Scientist: The target is Cmr5, a CRISPR type III-B/RAMP module-associated protein from Pseudomonadota: MQMEEYELASASRRADVEMLLSGGNPRTTAAVHLGGVAVECKLKALIAEYHEIDAWEECSRRKKDPRLGQPIPRPGHGLFAAIKLMDTVYRKAKADPMFLSHLDRVMHPAGATSLDFIELRYVASELDRNALSSWQQSFRYVVNWLIKNKGS

The starting design is a 71-residue minibinder: SISVIEFVYAILRDLASGDRPFSEDQKRSARERLEIAEDLIRDALRRGTISKETYEEQEALIQRVADRIFG

Here is the predicted structure of the unmutated complex.
């Protein structure tokens, strides 16, 4: 999948979040799940841009640093693992524990449990109002932070 | 504002509250969170923003949580 396709997927998931949370009966678990997917897709697009990856197949090369010759792996669902693939961005993140706290809430939105956002696809219950509000703050913070700190 | 140590403690508290058995997804997620915590305290020790005693206390906590999840 190309960098542009991940950007479009991220934008589409953000639109889904907005729709799912609109109105009097929000679908919070689906929104939080898809919000995590939006951040994951944004990170994939940023990694592809950072390393100048044309396409993620079995093996991707960094055009910018041919001396390494090693592929940059396509990250899975781990948001922290993904940000670590961009050395400059990761250094900024480590200097900003507030961002890390918000990223952690996007990754693990279910309050006191250790469930990640992907596991929410198996959860029928909805978030309470305080948990949803905290997640929305973190989601907006993370998305804005990633746009601002995209490795330039 | 949140300090490095406050973030690390929050991660460790959350991980310690989980119940065995842990799923493979939970283990992968815990590894990532513990690796970030480890990187942060190493950087803080290197920069001199925490003492060696504080670093050793946090490292011991990280190891106990890791043993509980992966041991």
């Amino acid at each position: 999948m190309q960098m542009e396709e991940y950007e479009l997927a991220s934008a589409s998931r953000r639109a889904d979040v907005e729709m799912l949370l609109s109105g009097g009966n929000p679908r919070t678990t689906a929104a939080v799940h898809l919000g995590g997917v939006a951040v994951e897709c944004k990170l994939k697009a940023l990694i592809a841009e950072y390393h100048e990856i044309d396409a993620w197949e079995e093996c991707s090369r960094r055009k910018k640093d041919p001396r390494l010759g090693q592929p940059i792996p396509r990250p899975g669902h781990g948001l922290f693992a993904a940000i670590k693939l961009m050395d400059t961005v990761y250094r900024k993140a480590k200097a900003d524990p507030m961002f890390l706290s918000h990223l952690d809430r996007v990754m693990h939105p279910a309050g006191a449990t250790s469930l990640d956002f992907i596991e929410l696809r198996y959860v029928a219950s909805e978030l309470d109002r305080n948990a949803l509000s905290s997640w929305q703050q973190s989601f907006r913070y993370v998305v804005n932070w990633l746009i601002k700190n995209k490795g330039s | 504002s949140i300090s490095v140590i406050e973030f690390v403690y929050a991660i460790l508290r959350d991980l310690a509250s989980g119940d065995r058995p842990f799923s493979e997804d939970q283990k992968r997620s815990a590894r990532e969170r513990l690796e970030i915590a480890e990187d942060l305290i190493r950087d803080a020790l290197r920069r001199g923003t925490i003492s060696k005693e504080t670093y050793e206390e946090q490292e011991a906590l990280i190891q106990r949580v890791a043993d509980r999840i992966f041991g």

How does it sit?

Colleague: Every structure and binding effect here is inferred by computation, not observed. The binder's second helix makes most contacts: I36 and L40 rest against the target's F80, K84, Y90, K94 and L100, while R33, E35 and D43 form salt bridges with the target's D104, K84 and K94, respectively. The binder's first helix adds F7 and I11, and its opening loop adds I2.

Scientist: Take S1Y first, written S1→Y, within S1→Y + I2→V + R33→L. S1 grazes the target's M98, I2 lies on P97 and M98, and R33 touches F80 and H108 besides D104. What happens to binding?

Colleague: Predicted binding drops sharply, and no reliable pose emerges. Leucine cannot pair with the target's D104, a plausible cause, though three substitutions share the blame.

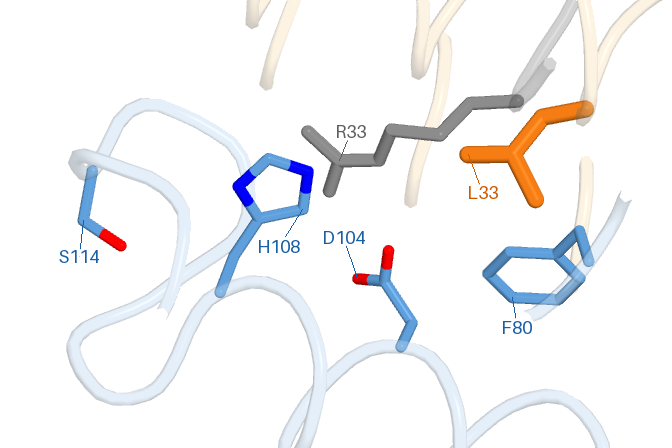
R33→L near target F80, D104 and H108, with the old side chain gray, the new one orange and target residues blue. The close-ups each come from a single predicted structure, whose polar contacts are dashed; the text counts only contacts that most of the models share.

Scientist: If the parent, our best design so far, acquires R33→D + L40→V, which way does binding move? L40 sits against the target's K94 and L100.

Colleague: Far downward, the prediction says, with no dependable placement. Aspartate would face the target's D104 with a like charge, and the shorter valine may leave a gap.

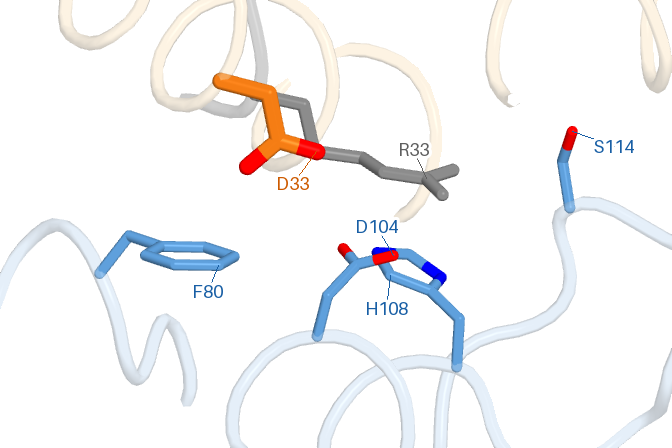
R33→D overlaid on the parent's pose, near target F80, D104 and H108.

Scientist: Is F7→K + D25→H + I36→T worth pursuing? F7 covers the target's L100 and S101, D25 sits near the similarly charged E119, and I36 meets F80, K84 and Y90.

Colleague: No, it is predicted to bind far worse, and its position is uncertain. Two hydrophobic contacts turn polar, probably outweighing any relief of repulsion at 25.

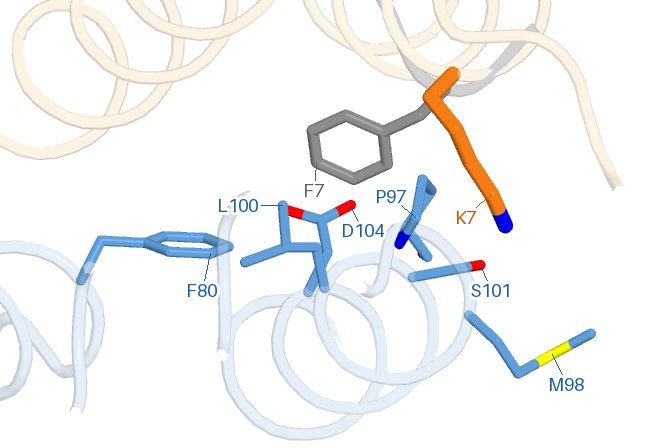
F7→K overlaid on the parent's pose, near target L100 and S101.

Scientist: What happens with S1→R + I36→A + D39→E? Alongside the S1 and I36 contacts, this involves D39's hydrogen bond to the target's Y90.

Colleague: Computed binding falls steeply, without a convincing pose. Alanine likely leaves space against the target's F80 and Y90, and the longer glutamate may misplace the hydrogen bond.

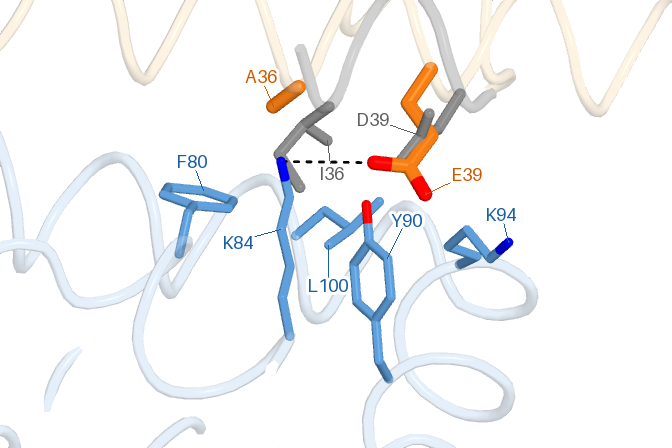
D39→E and I36→A near target F80, K84 and Y90.

Scientist: Suppose the parent gains D14→A + A37→L. D14, in the first helix, only brushes the target's G111, A112 and T113; A37, in the second, has no consistent contact. Which direction?

Colleague: Upward, by prediction, so this becomes the parent. A14 settles against the target's A112, and D43 adds packing on K94, although E32 leaves G78. A small nonpolar group may suit that target loop better than a charge. L37 makes no lasting target contact, but could help by supporting the binder's fold.

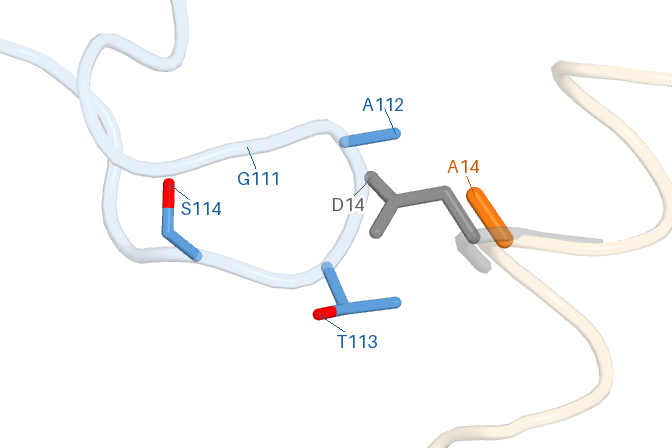
D14→A beside target G111, A112, T113 and S114.

Scientist: Is S17→A + S29→N worthwhile? S17 skims the target's T113, and S29 hydrogen-bonds to H108.

Colleague: No, expected binding is worse. A17 still skims T113, while N29 trades the H108 hydrogen bond for packing there and a hydrogen bond to the target's D116. Those contacts don't explain the decline.

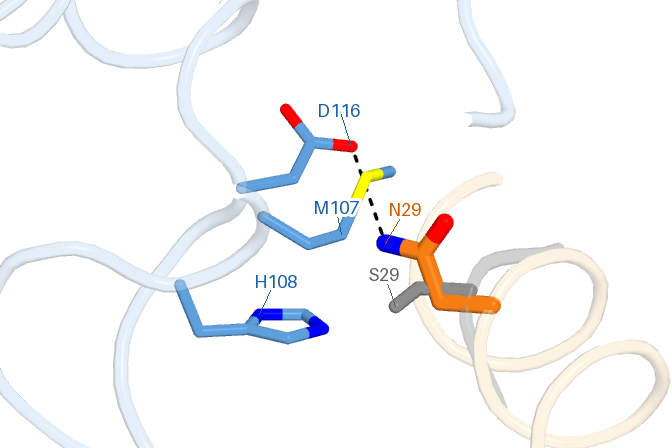
S29→N near target M107, H108 and D116.

Scientist: What does I2→M + R28→H do? I2 lies on the target's P97 and M98, and R28 has no regular partner on the target.

Colleague: Predicted binding decreases. M2 keeps both contacts and reaches the target's S101, and H28 stays unengaged, but the binder's E35 loses its salt bridge with K84. That loss might contribute; neither substitution is isolated.

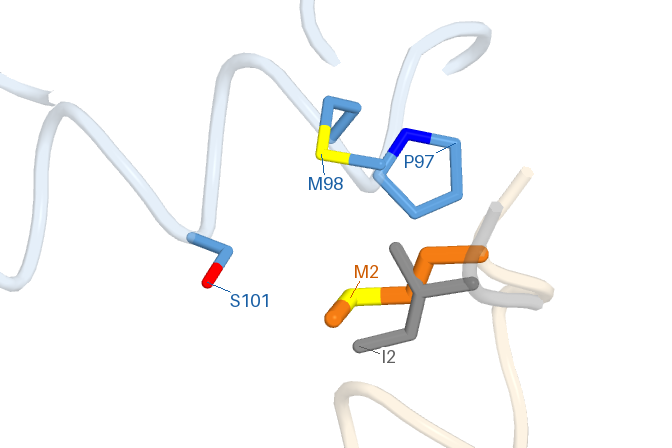
I2→M near target P97, M98 and S101.

Scientist: And if the parent acquires I2→Q + R33→H? Here R33 pairs with the target's D104, leans on H108 and hydrogen-bonds to the A112 backbone.

Colleague: Binding most likely goes far down, and the model finds no firm pose. Histidine is shorter than arginine and mostly neutral, so it probably cannot keep the salt bridge. Glutamine also puts a polar group on a nonpolar patch.

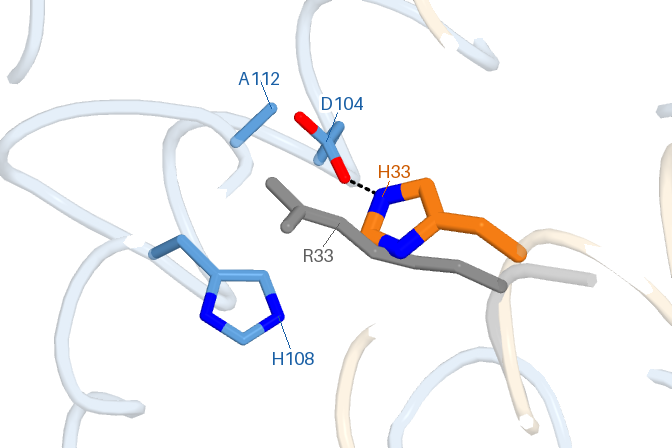
R33→H near target D104, H108 and A112.

Scientist: Does I2→M + A14→D + D25→G merit a follow-up? Besides I2's contacts, A14 touches the target's A112, and D25 presses against E119.

Colleague: No, it is modelled as binding worse. M2 touches the target's P97 and S101 but not M98, D14 only grazes S114, and G25 hardly reaches E119. Losing the A112 contact fits a preference for alanine at 14, without proving it.

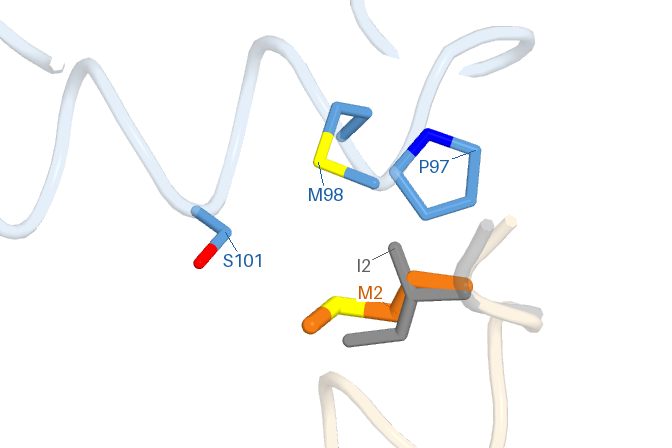
I2→M beside target P97, M98 and S101.

Scientist: What happens with D25→N + S29→N + E35→D? D25 faces the target's acidic E119, S29 bonds to H108, and E35 pairs with K84.

Colleague: Predicted binding increases, and this variant becomes the parent. N25 hydrogen-bonds to the target's D116 and E119, while N29 rests on H108 and also bonds to D116. The shorter D35 scarcely reaches K84. Replacing a repelling carboxylate with an amide that donates hydrogen bonds is the likeliest gain. S29→N also appeared in a variant that fared worse, so its value may depend on its companions.

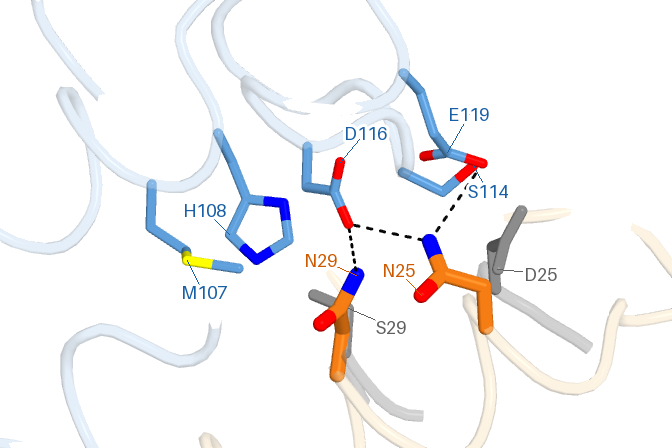
S29→N and D25→N near target H108, D116 and E119.

Scientist: Where would I2→M + D39→N + R47→K take binding? I2 still covers the target's P97 and M98. D39 now forms a salt bridge with K84 as well as bonding to and packing on Y90. R47 has no stable contact.

Colleague: Far downward in the prediction, with no trustworthy pose. Asparagine removes the charge facing the target's K84, which may matter especially now that position 35 has let go of it.

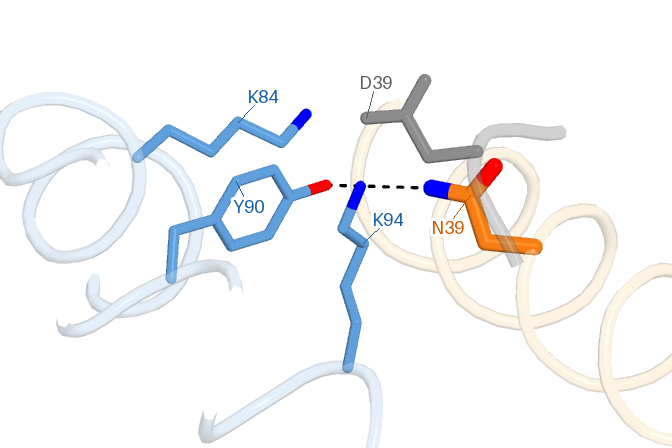
D39→N near target K84, Y90 and K94.

Scientist: Is I36→L + D43→Y worth pursuing? I36 nestles among the target's F80, K84 and Y90, and D43 pairs with K94.

Colleague: No, computed binding is much worse, and the placement is unresolved. Tyrosine gives up a salt bridge, and leucine, though hydrophobic, branches differently from isoleucine. Either could be responsible.

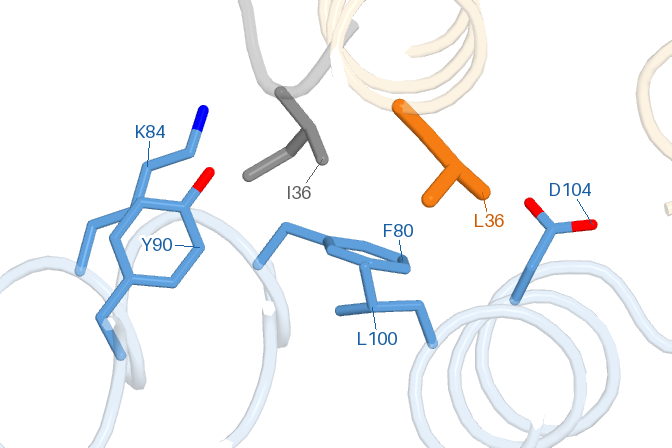
I36→L near target F80, K84 and Y90.

Scientist: What follows from N25→G + E32→V + R33→N? N25 bonds to the target's D116 and E119, E32 rests on A81, and R33 holds D104 and H108.

Colleague: Predicted binding decreases greatly. V32 packs against the target's F80 and A81, but G25 and N33 barely reach their neighbors. The binder's N29 loses H108 and D116, and the K84 salt bridge shifts from D39 to D35. The added packing, including the binder's V4 on P97, apparently cannot replace so many polar contacts.

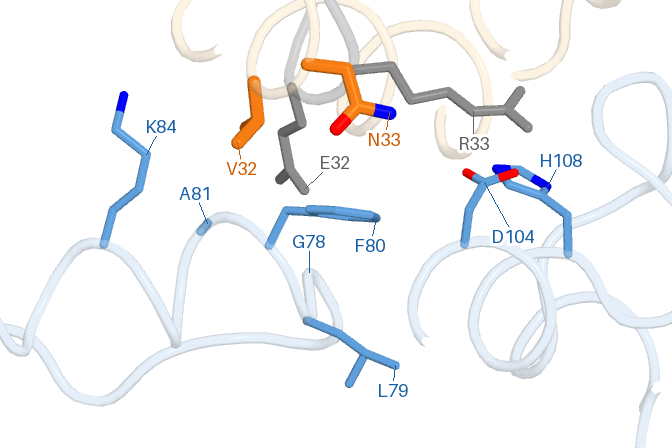
E32→V and R33→N near target F80, A81, D104 and H108.

Scientist: Suppose the parent takes N25→H + D43→E, altering the partners of the target's D116, E119 and K94. Which way does binding go?

Colleague: Well down, according to the model. H25 keeps a hydrogen bond to D116 but merely packs on E119, and E43 touches K94 without a salt bridge. The binder's I2 gains S101, while I36 slips off K84. Keeping the charge at 43 seems insufficient if the side chain's length changes.

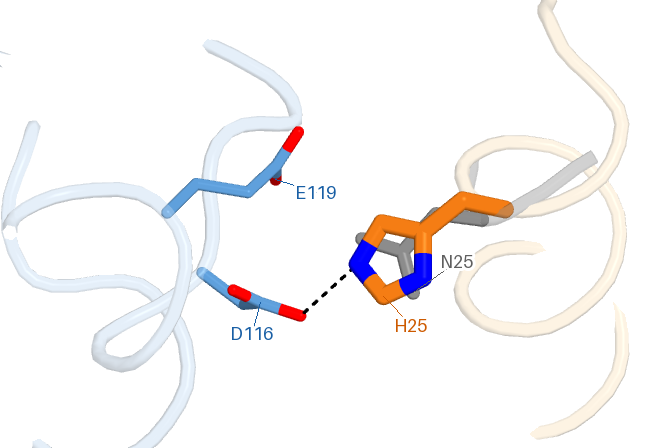
N25→H near target D116 and E119.

Scientist: Is F7→N + N29→T + I36→K promising? F7 lies on the target's L100 and S101, N29 engages H108 and D116, and I36 meets F80, K84 and Y90.

Colleague: No, it is expected to bind far worse, and no clear pose appears. Lysine would bring positive charge beside the target's K84, and asparagine would give up F7's broad nonpolar face.

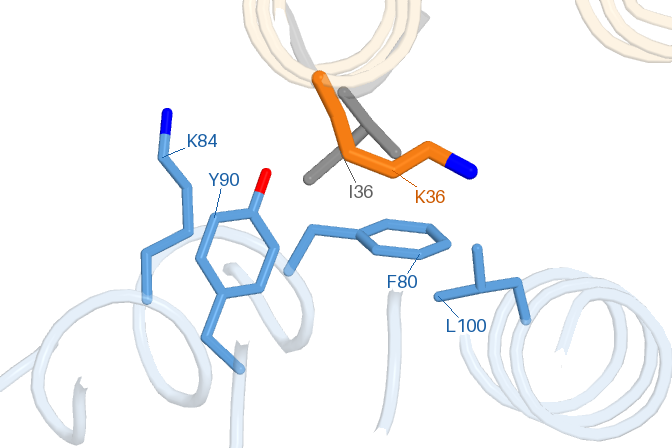
I36→K overlaid on the parent's pose, near target F80, K84 and Y90.

Scientist: What happens with I2→L + E32→D? I2 contacts the target's P97 and M98, and E32 contacts A81.

Colleague: Predicted binding stays about level, and the parent is kept. L2 has no persistent contact and D32 only brushes the target's G78, F80 and A81, while the binder's R33 picks up F80. Those two original contacts look dispensable, unless R33 compensates.

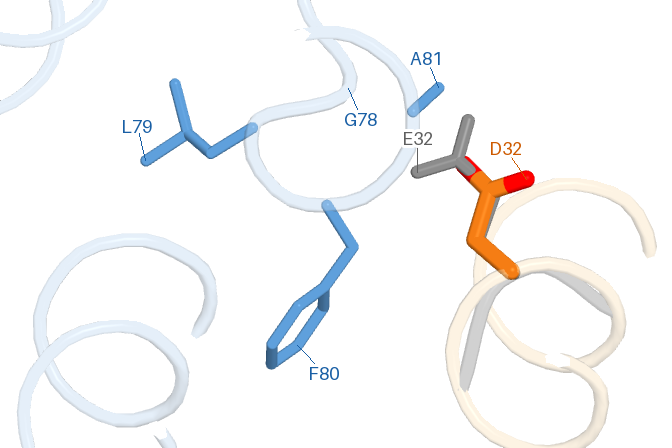
E32→D near target G78, L79, F80 and A81.

Scientist: And if the parent acquires E32→K + D35→S? E32 sits on the target's A81, and D35 is just within reach of K84.

Colleague: Steeply downward, most likely. Neither new residue holds a contact in the model, the binder's N25 and N29 both lose D116, and I36 loses K84. Removing two negative charges and adding a positive one near the target's K84 may shift the whole helix.

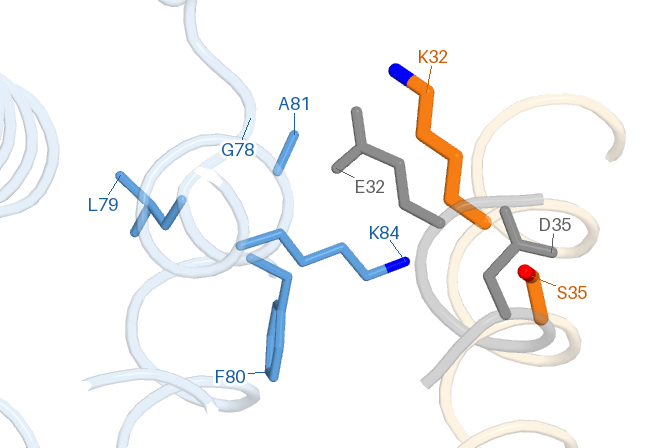
E32→K and D35→S near target F80, A81 and K84.

Scientist: Is A14→E + E32→H worth pursuing? A14 touches the target's A112, and E32 touches A81.

Colleague: No, predicted binding is far worse. E14 brings its charge close to the target's acidic D104, and H32 finds no steady partner. The binder's N25 and N29 lose their D116 bonds and gain contacts with E119, while I36 loses K84. Repulsion at 14 and the lost acid at 32 could both contribute.

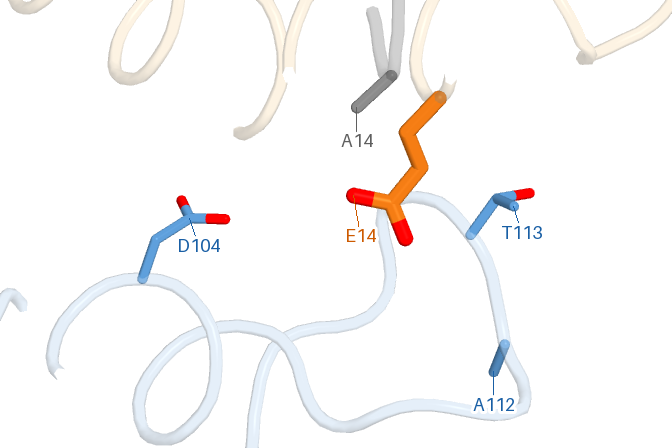
A14→E near target D104, A112 and T113.

Scientist: Which design comes out best overall?

Colleague: The one carrying D14→A + A37→L + D25→N + S29→N + E35→D, with a confidently modelled interface and far better predicted binding than the start: SISVIEFVYAILRALASGDRPFSENQKRNARERLDILEDLIRDALRRGTISKETYEEQEALIQRVADRIFG

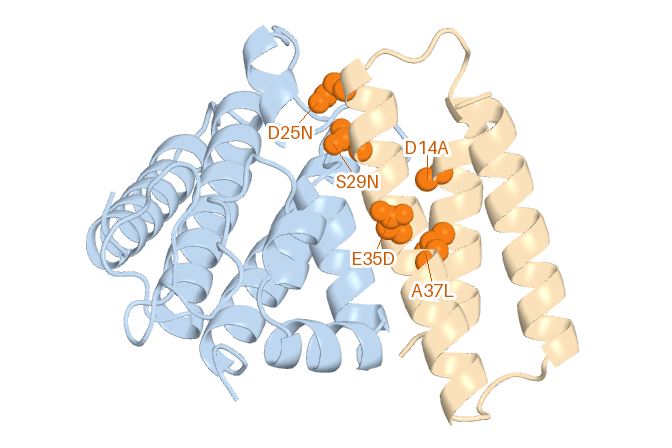
The whole final complex, target pale blue and binder pale orange, with side chains that differ from the start as orange spheres.

Scientist: So what does this target want from a binder?

Colleague: The predictions favor hydrophobic side chains at binder positions 7, 36 and 40, covering the target's F80, Y90 and L100. Around them belong matched charges: R33 for the target's D104, D39 for K84 and Y90, and D43 for K94. Neutral hydrogen-bond donors suit the target's loop and the acids near it, with the binder's N25 and N29 serving D116, N25 also serving E119, and Q26 serving S114. Position 14 favors alanine against the target's A112, and 32 seems best left acidic.

The predictions disfavor acids at 14 or 25, polar replacements at 7 or 36, positive charge near the target's K84, and giving up R33. Even conservative substitutions at 36, 39 and 43 deserve caution. Since every variant combines substitutions, each single-position preference remains an inference.